# Edits to a minibinder against a polymerase nucleotidyl transferase domain-containing protein

The target is a polymerase nucleotidyl transferase domain-containing protein from Thermodesulfobacteriales.

Target sequence: MANNNKWTQKLRKLLNEFCEKNKVEEVEVYLFGSRAWGKPMRASDFDLVIKGPSYIISELREFLEESTFPYEVDVVWWEELSDELRKKILTQGEKWI

Starting minibinder: MKEKEIIRKNMKRIKKILKMLLKEIKKYEKFIEYMAYLMSSGGIDSEIARRIYNDAAEKENIVDDKVDILEDILEDLEKEFEKLEQ

Predicted structure:
Amino acid sequence: MANNNKWTQKLRKLLNEFCEKNKVEEVEVYLFGSRAWGKPMRASDFDLVIKGPSYIISELREFLEESTFPYEVDVVWWEELSDELRKKILTQGEKWI
Amino acid sequence: MKEKEIIRKNMKRIKKILKMLLKEIKKYEKFIEYMAYLMSSGGIDSEIARRIYNDAAEKENIVDDKVDILEDILEDLEKEFEKLEQ
């Protein structure tokens, strides 16, 4: 069964809850890595990049830690990525926010 | 009140167990991928590789079944918690 689709939807819901609870504006979130453009396995990480103020990174990590979401979520900041990876994300990533 | 706290505590404990099992699955997935590489590159005797591959796959399936059960329980607890949130 495609448990990954269910958990992807749960993670997207958690992100929306985070943004609403913290009144986050002017933020973009992209899914990248194996679950966006690769061949994910059951236990593959969710790779998220945040385009926005840097303080959001640590706050989102804490929010996910306090949640009941069981999969690994790697949260990275847009400004720390290479230009090459940024271009790949814009063309092959999935924009969630 | 007390019910919601107990359910939440159980959900957090199940989350911790799931994280442990998912890490174990990830190790099997990496190991199986490496064995497939060795088999395709001629780096190991194919009969030996097949035995090792099959054993790892069987063990991964056992962990996979445990994850399925715990995810179902976690979802049931999430639904109960949401009903009490009102």
């Amino acid at each position: 069964m495609a448990n990954n689709n269910k958990w992807t939807q749960k993670l997207r819901k958690l992100l929306n809850e985070f943004c609403e609870k913290n009144k986050v504006e002017e933020v973009e979130v992209y899914l990248f890595g194996s679950r966006a453009w690769g061949k994910p396995m059951r236990a593959s990480d969710f790779d998220l990049v945040i385009k926005g103020p840097s303080y959001i990174i640590s706050e989102l990590r804490e929010f996910l830690e306090e949640s009941t979401f069981p999969y690994e979520v790697d949260v990275v900041w847009w400004e720390e990525l290479s230009d090459e990876l940024r271009k790949k994300i814009l063309t092959q990533g999935e924009k969630w926010i | 009140m007390k019910e919601k706290e107990i359910i939440r505590k159980n959900m957090k404990r199940i989350k911790k167990i799931l994280k442990m099992l998912l890490k174990e699955i990830k190790k099997y997935e990496k190991f199986i991928e490496y064995m497939a590489y060795l088999m395709s590159s001629g780096g190991i005797d194919s009969e030996i590789a097949r035995r090792i591959y099959n054993d790892a796959a069987e063990k991964e399936n056992i962990v996979d079944d445990k994850v399925d059960i715990l995810e179902d329980i976690l979802e049931d607890l999430e639904k109960e918690f949401e009903k009490l949130e009102q």

All structures and binding effects described here are computed, and none is measured.

## V67→I

The starting design serves as the initial template, the design to which edits are made and against which they are judged. Its V67, in helix 2, rests against target R42. Lengthening it to isoleucine is predicted to be neutral. I67 meets the same arginine, and the extra methylene finds no new partner. The template is unchanged.

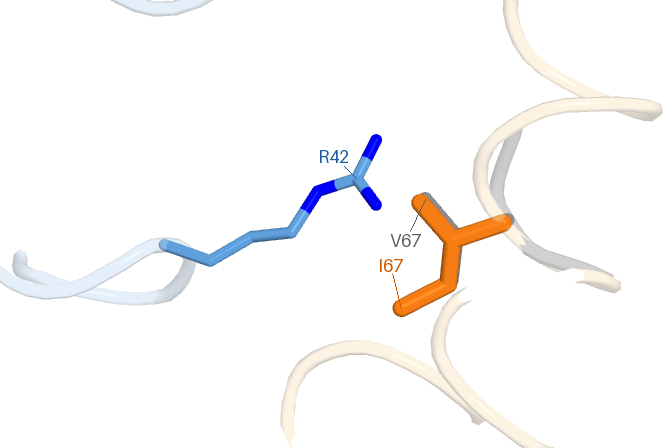
V67→I beside target R42, with the old side chain in gray, the new one in orange and target residues in blue. The close-ups each come from a single predicted structure, whose polar contacts are dashed; the description keeps to bonds found in a majority of the models.

## I25→L

Binder I25, in helix 1, touches target A43. The leucine variant is a better predicted binder and becomes the template. L25 reaches both R42 and A43 of the target, while binder E29 gains contact with A43 and a hydrogen bond to its backbone. Moving the side-chain branch farther from the helix probably lets the same nonpolar volume fit this loop more closely.

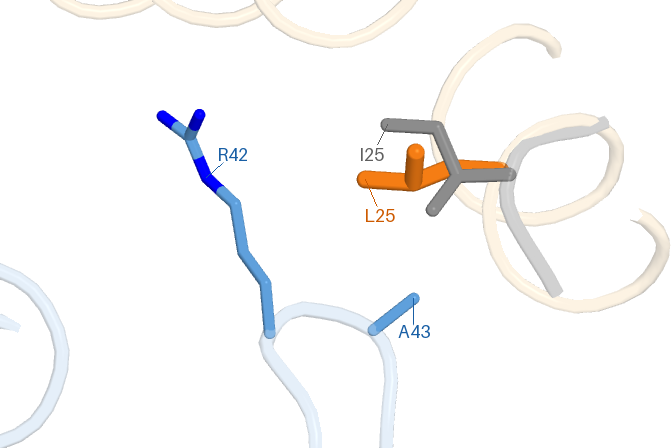
I25→L with target R42 and A43.

## D68→Q

In helix 2, binder D68 forms a salt bridge with target R42. Substituting glutamine makes no appreciable difference to predicted binding. Q68 only grazes target N3 and R42, and binder D64 loses some of its contact with the arginine. This bridge appears dispensable, perhaps because binder E71 also pairs with R42. The edit is not retained.

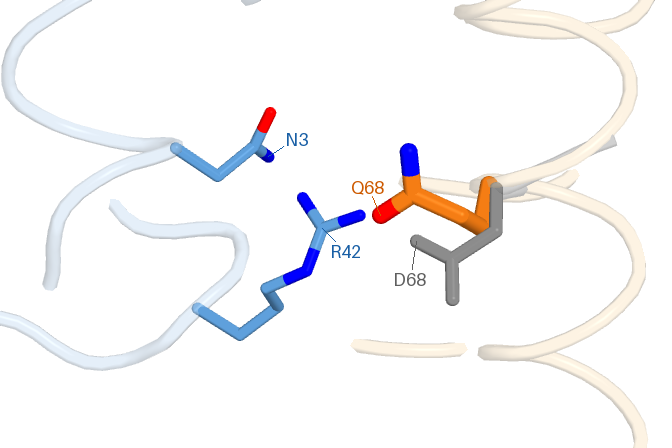
D68→Q with target N3 and R42.

## L22→V, E29→Q and E78→R

In helix 1 of the template, L22 lies against target P70 and Y71, while E29 touches target M41 and A43 and hydrogen-bonds to the backbone of R42 and A43. In helix 2, E78 forms a salt bridge with target K10 and a hydrogen bond with target T68. The combined variant scores far below the template.

V22 keeps its partners, but Q29 loses the hydrogen bond to R42, and R78 merely brushes T68. The binder shifts on the target, breaking the links from its R8, M11 and K12 to target E66 and T68. Reversing a charge near K10 is a plausible cause, although the edits cannot be judged separately.

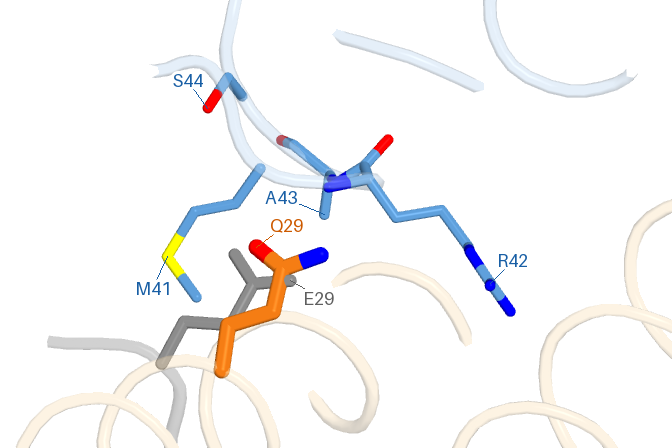
E29→Q with target M41, R42, A43 and S44.

## L18→F

Binder L18, in helix 1, sits against target P70. Phenylalanine here is predicted to be strongly deleterious. The ring touches target Y71 as well as P70, but binder K19 and L22 both lose the proline. The larger side chain probably crowds a closely fitted patch, gaining a contact at its neighbors' expense.

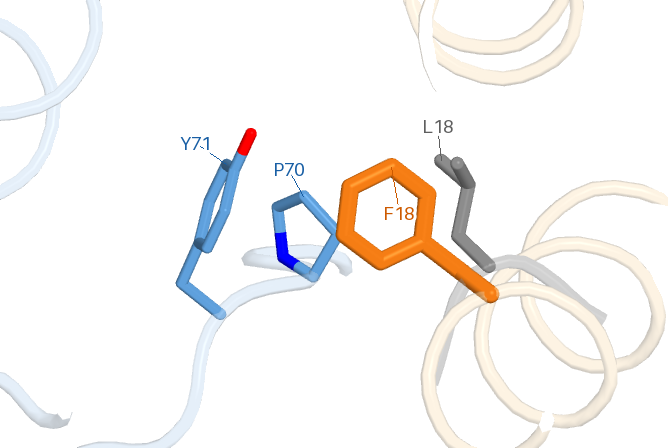
L18→F with target P70 and Y71.

## K26→W

Binder K26, in helix 1, touches target A43 and forms a salt bridge with target D45. With tryptophan in its place, the design is a poorer predicted binder. W26 keeps the A43 contact without the bridge. Binder K30 now reaches target M41, but binder E29 and K15 lose packing against target A43 and S67, respectively. The bulky, rigid ring may disturb how the helix lies along the target.

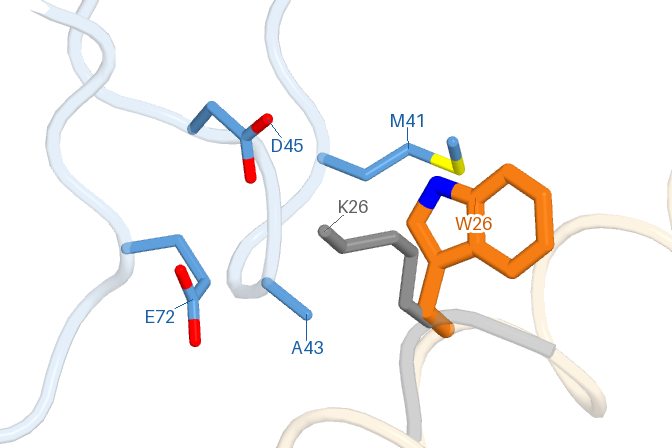
K26→W with target M41, A43, D45 and E72.

## E78→K

This edit reverses the charge of binder E78, the partner of target K10 and T68. The variant scores below the template. K78 loses both interactions and places a positive charge close to K10, while binder E75 switches its salt bridge from target K6 to K10. Repulsion in place of attraction is the likely cost, which would also fit the earlier variant containing R78.

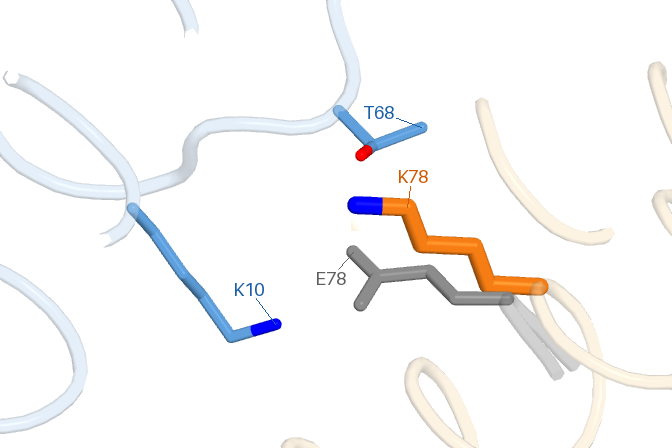
E78→K with target K10 and T68.

## K26→R

Arginine preserves the positive charge of binder K26, which contacts target A43 and D45. The change is predicted to be neutral, and the template keeps lysine. R26 still touches A43 but makes no salt bridge with D45. That bridge therefore seems to contribute little, and its loss is unlikely to explain the tryptophan result.

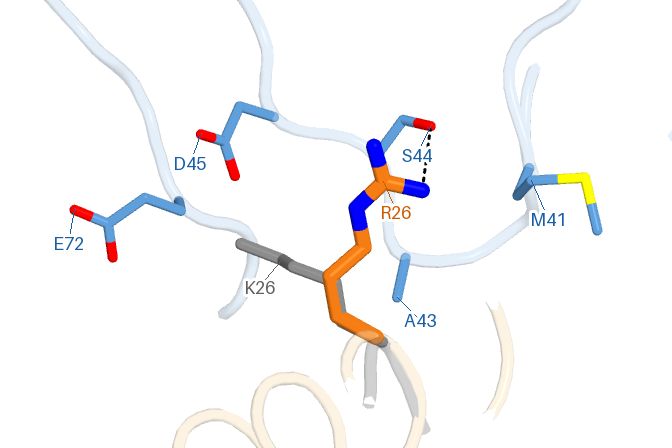
K26→R with target M41, A43, S44, D45 and E72.

## E71→I

Binder E71, in helix 2, lies against target W7 and Y71, hydrogen-bonds to both, and forms a salt bridge with target R42. The isoleucine variant is a much poorer predicted binder. I71 retains only nonpolar contact with W7, and binder L74 loses target P70. The carboxylate probably ties the target's W7 helix to its nearby loops in a way that a hydrocarbon side chain cannot.

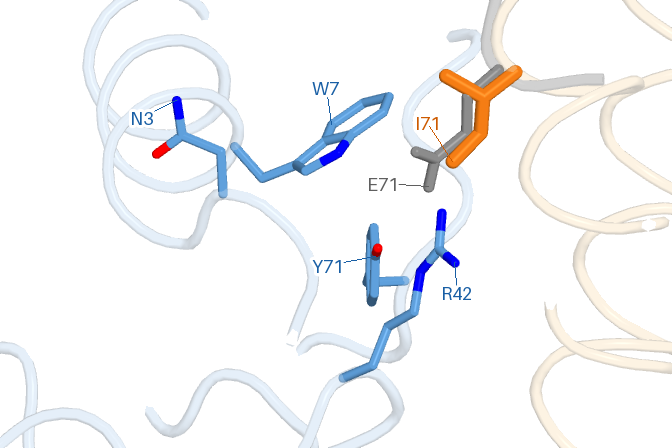
E71→I with target N3, W7, R42 and Y71.

## K26→D

Here an acid replaces binder K26, the lysine that touches target A43 and pairs with target D45. The variant scores about level with the template and is not carried forward. D26 has only a glancing contact with A43 and none with D45. Since even charge reversal is tolerated, the penalty for tryptophan more likely reflects its size or shape.

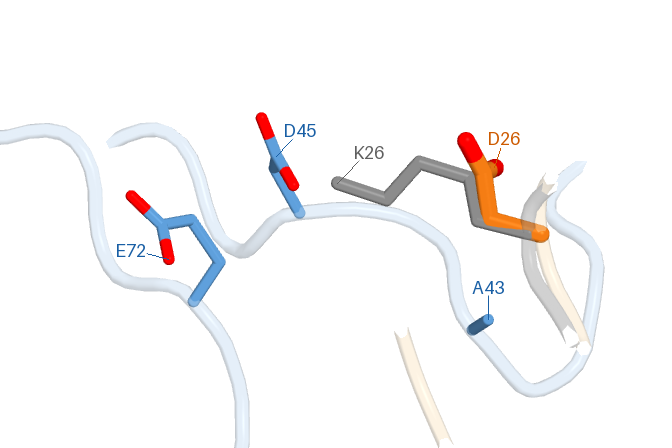
K26→D with target A43, D45 and E72.

## E29→M, D64→A and E78→H

These edits remove acids from both binder helices. E29 binds along the target loop from M41 to A43, and E78 engages target K10 and T68. D64, in helix 2, holds target R42 through packing, a salt bridge and a hydrogen bond from its own backbone. Together the edits are predicted to be deleterious.

M29 touches only M41, A64 scarcely reaches R42, and H78 has no stable partner. Binder V67 also loses R42. The loss of polar anchors probably explains the decline, though each edit's share is unknown.

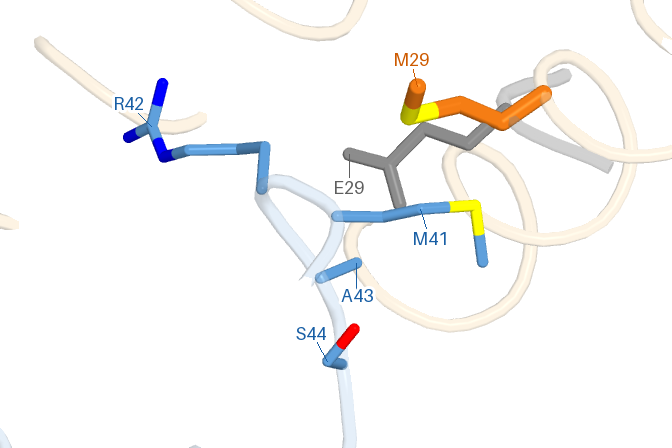
E29→M with target M41, R42, A43 and S44.

## E71→F

An aromatic ring replaces binder E71 and the carboxylate that links target W7, R42 and Y71. This variant scores far below the template. F71 touches all of those residues and target P70 too, yet it can form neither the hydrogen bonds nor the salt bridge. Although the site is lined with aromatic residues, broader packing apparently cannot substitute for polar bonding.

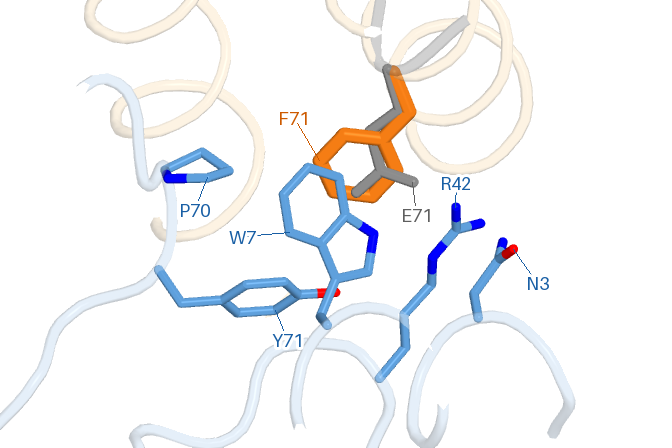
E71→F with target N3, W7, R42, P70 and Y71.

## L74→V

Binder L74, in helix 2, contacts target P70. Shortening it to valine gives a poorer predicted binder. V74 touches target W7 instead. Helix 1 of the binder also rearranges its contacts: R8 and K12 lose polar links to target E66, and M11 loses target T68. Leucine's reach toward the proline may help keep both helices seated.

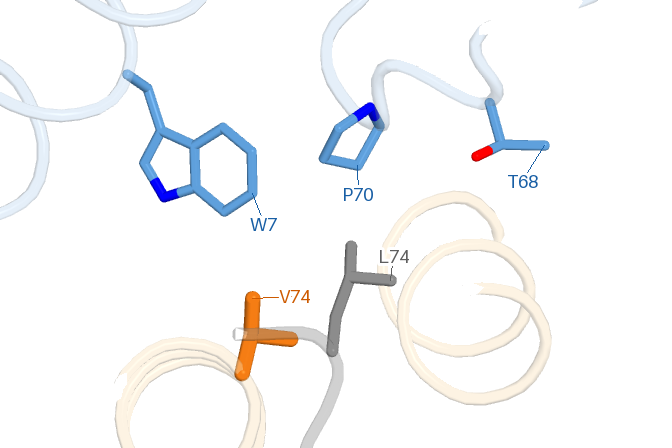
L74→V with target W7, T68 and P70.

## E71→L

Leucine is substituted for binder E71, the polar partner of target W7, R42 and Y71. The edit is predicted to be deleterious, though less so than isoleucine or phenylalanine. L71 lies against target W7, P70 and Y71 without the polar bonds, and binder K19 and L22 lose P70. The contacts do not clearly explain the milder penalty, but every nonpolar replacement points to a need for the carboxylate.

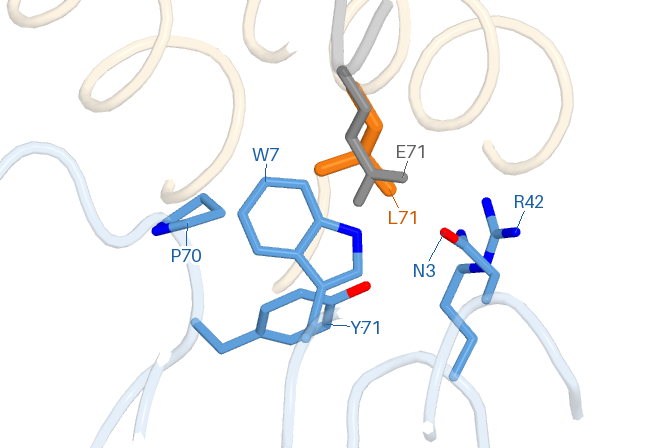
E71→L with target N3, W7, R42, P70 and Y71.

## R8→F, D64→N and E75→D

Binder R8, in helix 1, hydrogen-bonds to the backbone of target E66. In helix 2, D64 engages target R42, and E75 forms a salt bridge with target K6. The combination is predicted to be beneficial, and all three edits enter the template.

F8 gives up the hydrogen bond and rests against target T68. N64 keeps the backbone hydrogen bond to R42 and replaces the salt bridge with a further hydrogen bond. The shorter D75 pairs with both K6 and K10 of the target. Either the new nonpolar contact or the wider charge pairing could help, but no edit is isolated.

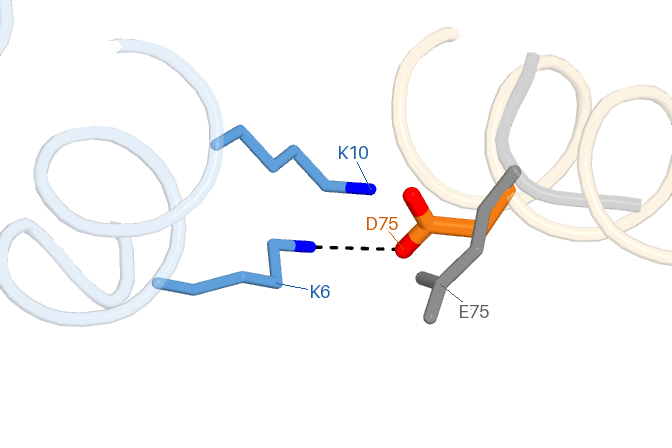
E75→D with target K6 and K10.

## F8→Y, E29→Q and E78→L

In the updated template, F8 touches target T68, E29 binds the target loop from M41 to A43, and E78 pairs with target K10. Changing them together yields a poorer predicted binder. Y8 keeps T68 and adds a hydrogen bond to the backbone of target E66. However, Q29 retains only M41, and L78 hardly reaches K10. The lost polar bonds probably outweigh the new one, although the individual effects remain unresolved.

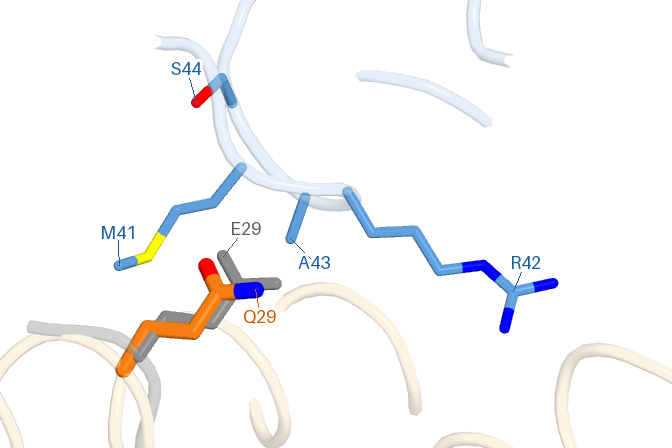
E29→Q with target M41, R42, A43 and S44.

## V67→I with F8, L25, N64 and D75

Binder V67 still lies against target R42, now one helical turn from N64. Isoleucine is again predicted to be neutral, so valine stays. I67 makes the same contact, suggesting that either branched side chain suffices in both backgrounds.

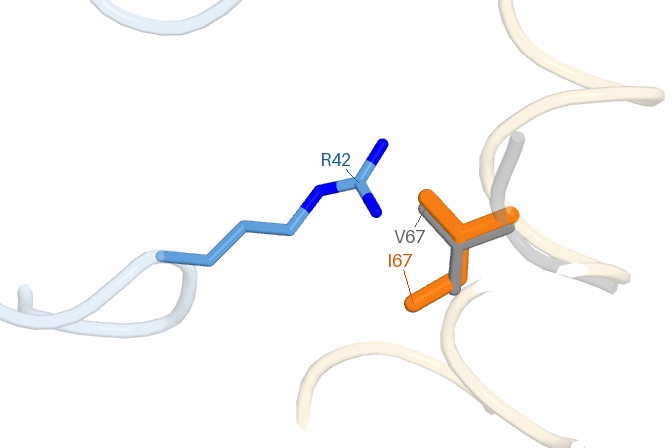
V67→I with target R42.

## The best design and what the target favors

The best design carries R8→F, I25→L, D64→N and E75→D. It is a much better predicted binder than the starting design, and its interface is modelled with confidence.

Final sequence: MKEKEIIFKNMKRIKKILKMLLKELKKYEKFIEYMAYLMSSGGIDSEIARRIYNDAAEKENIVNDKVDILEDILDDLEKEFEKLEQ

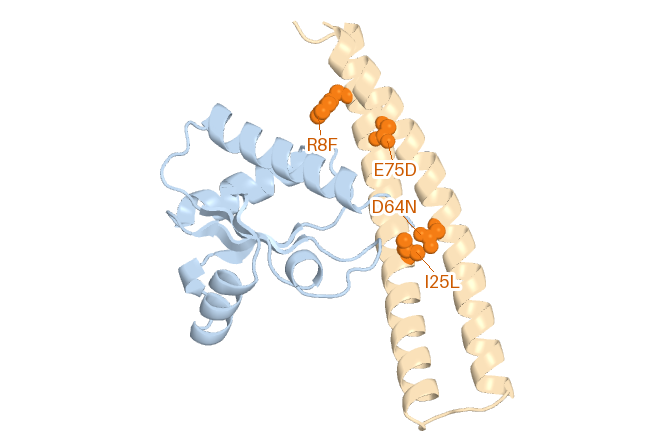
The whole final complex, with the target in pale blue, the binder in pale orange and side chains that differ from the start as orange spheres.

The predictions favor glutamate at binder position 71, where it bonds to target W7, R42 and Y71, and they disfavor every nonpolar replacement tried there. Around target P70, they favor leucine at binder positions 18 and 74, avoiding the bulk of phenylalanine at 18 and the short reach of valine at 74. Binder L22 adjoins this patch but is never tested alone.

Along the target loop from M41 to A43, leucine is preferred to isoleucine at binder position 25. Binder E29 is probably worth keeping for its hydrogen bonds to the loop backbone, though it changes only alongside other edits. Facing target K6 and K10, the predictions favor acids at binder positions 75 and 78 and argue against a positive charge at 78. Binder F8, N64 and D75 are supported as a set, with F8 joining M11, K12 and K15 along the target loop around T68.

Other contacts appear more forgiving. Binder position 67 accepts valine or isoleucine, position 68 can give up its charge, and position 26 tolerates either charge but not tryptophan. Overall, the predictions favor well-fitted leucines and acids at specific polar sites over added hydrophobic bulk.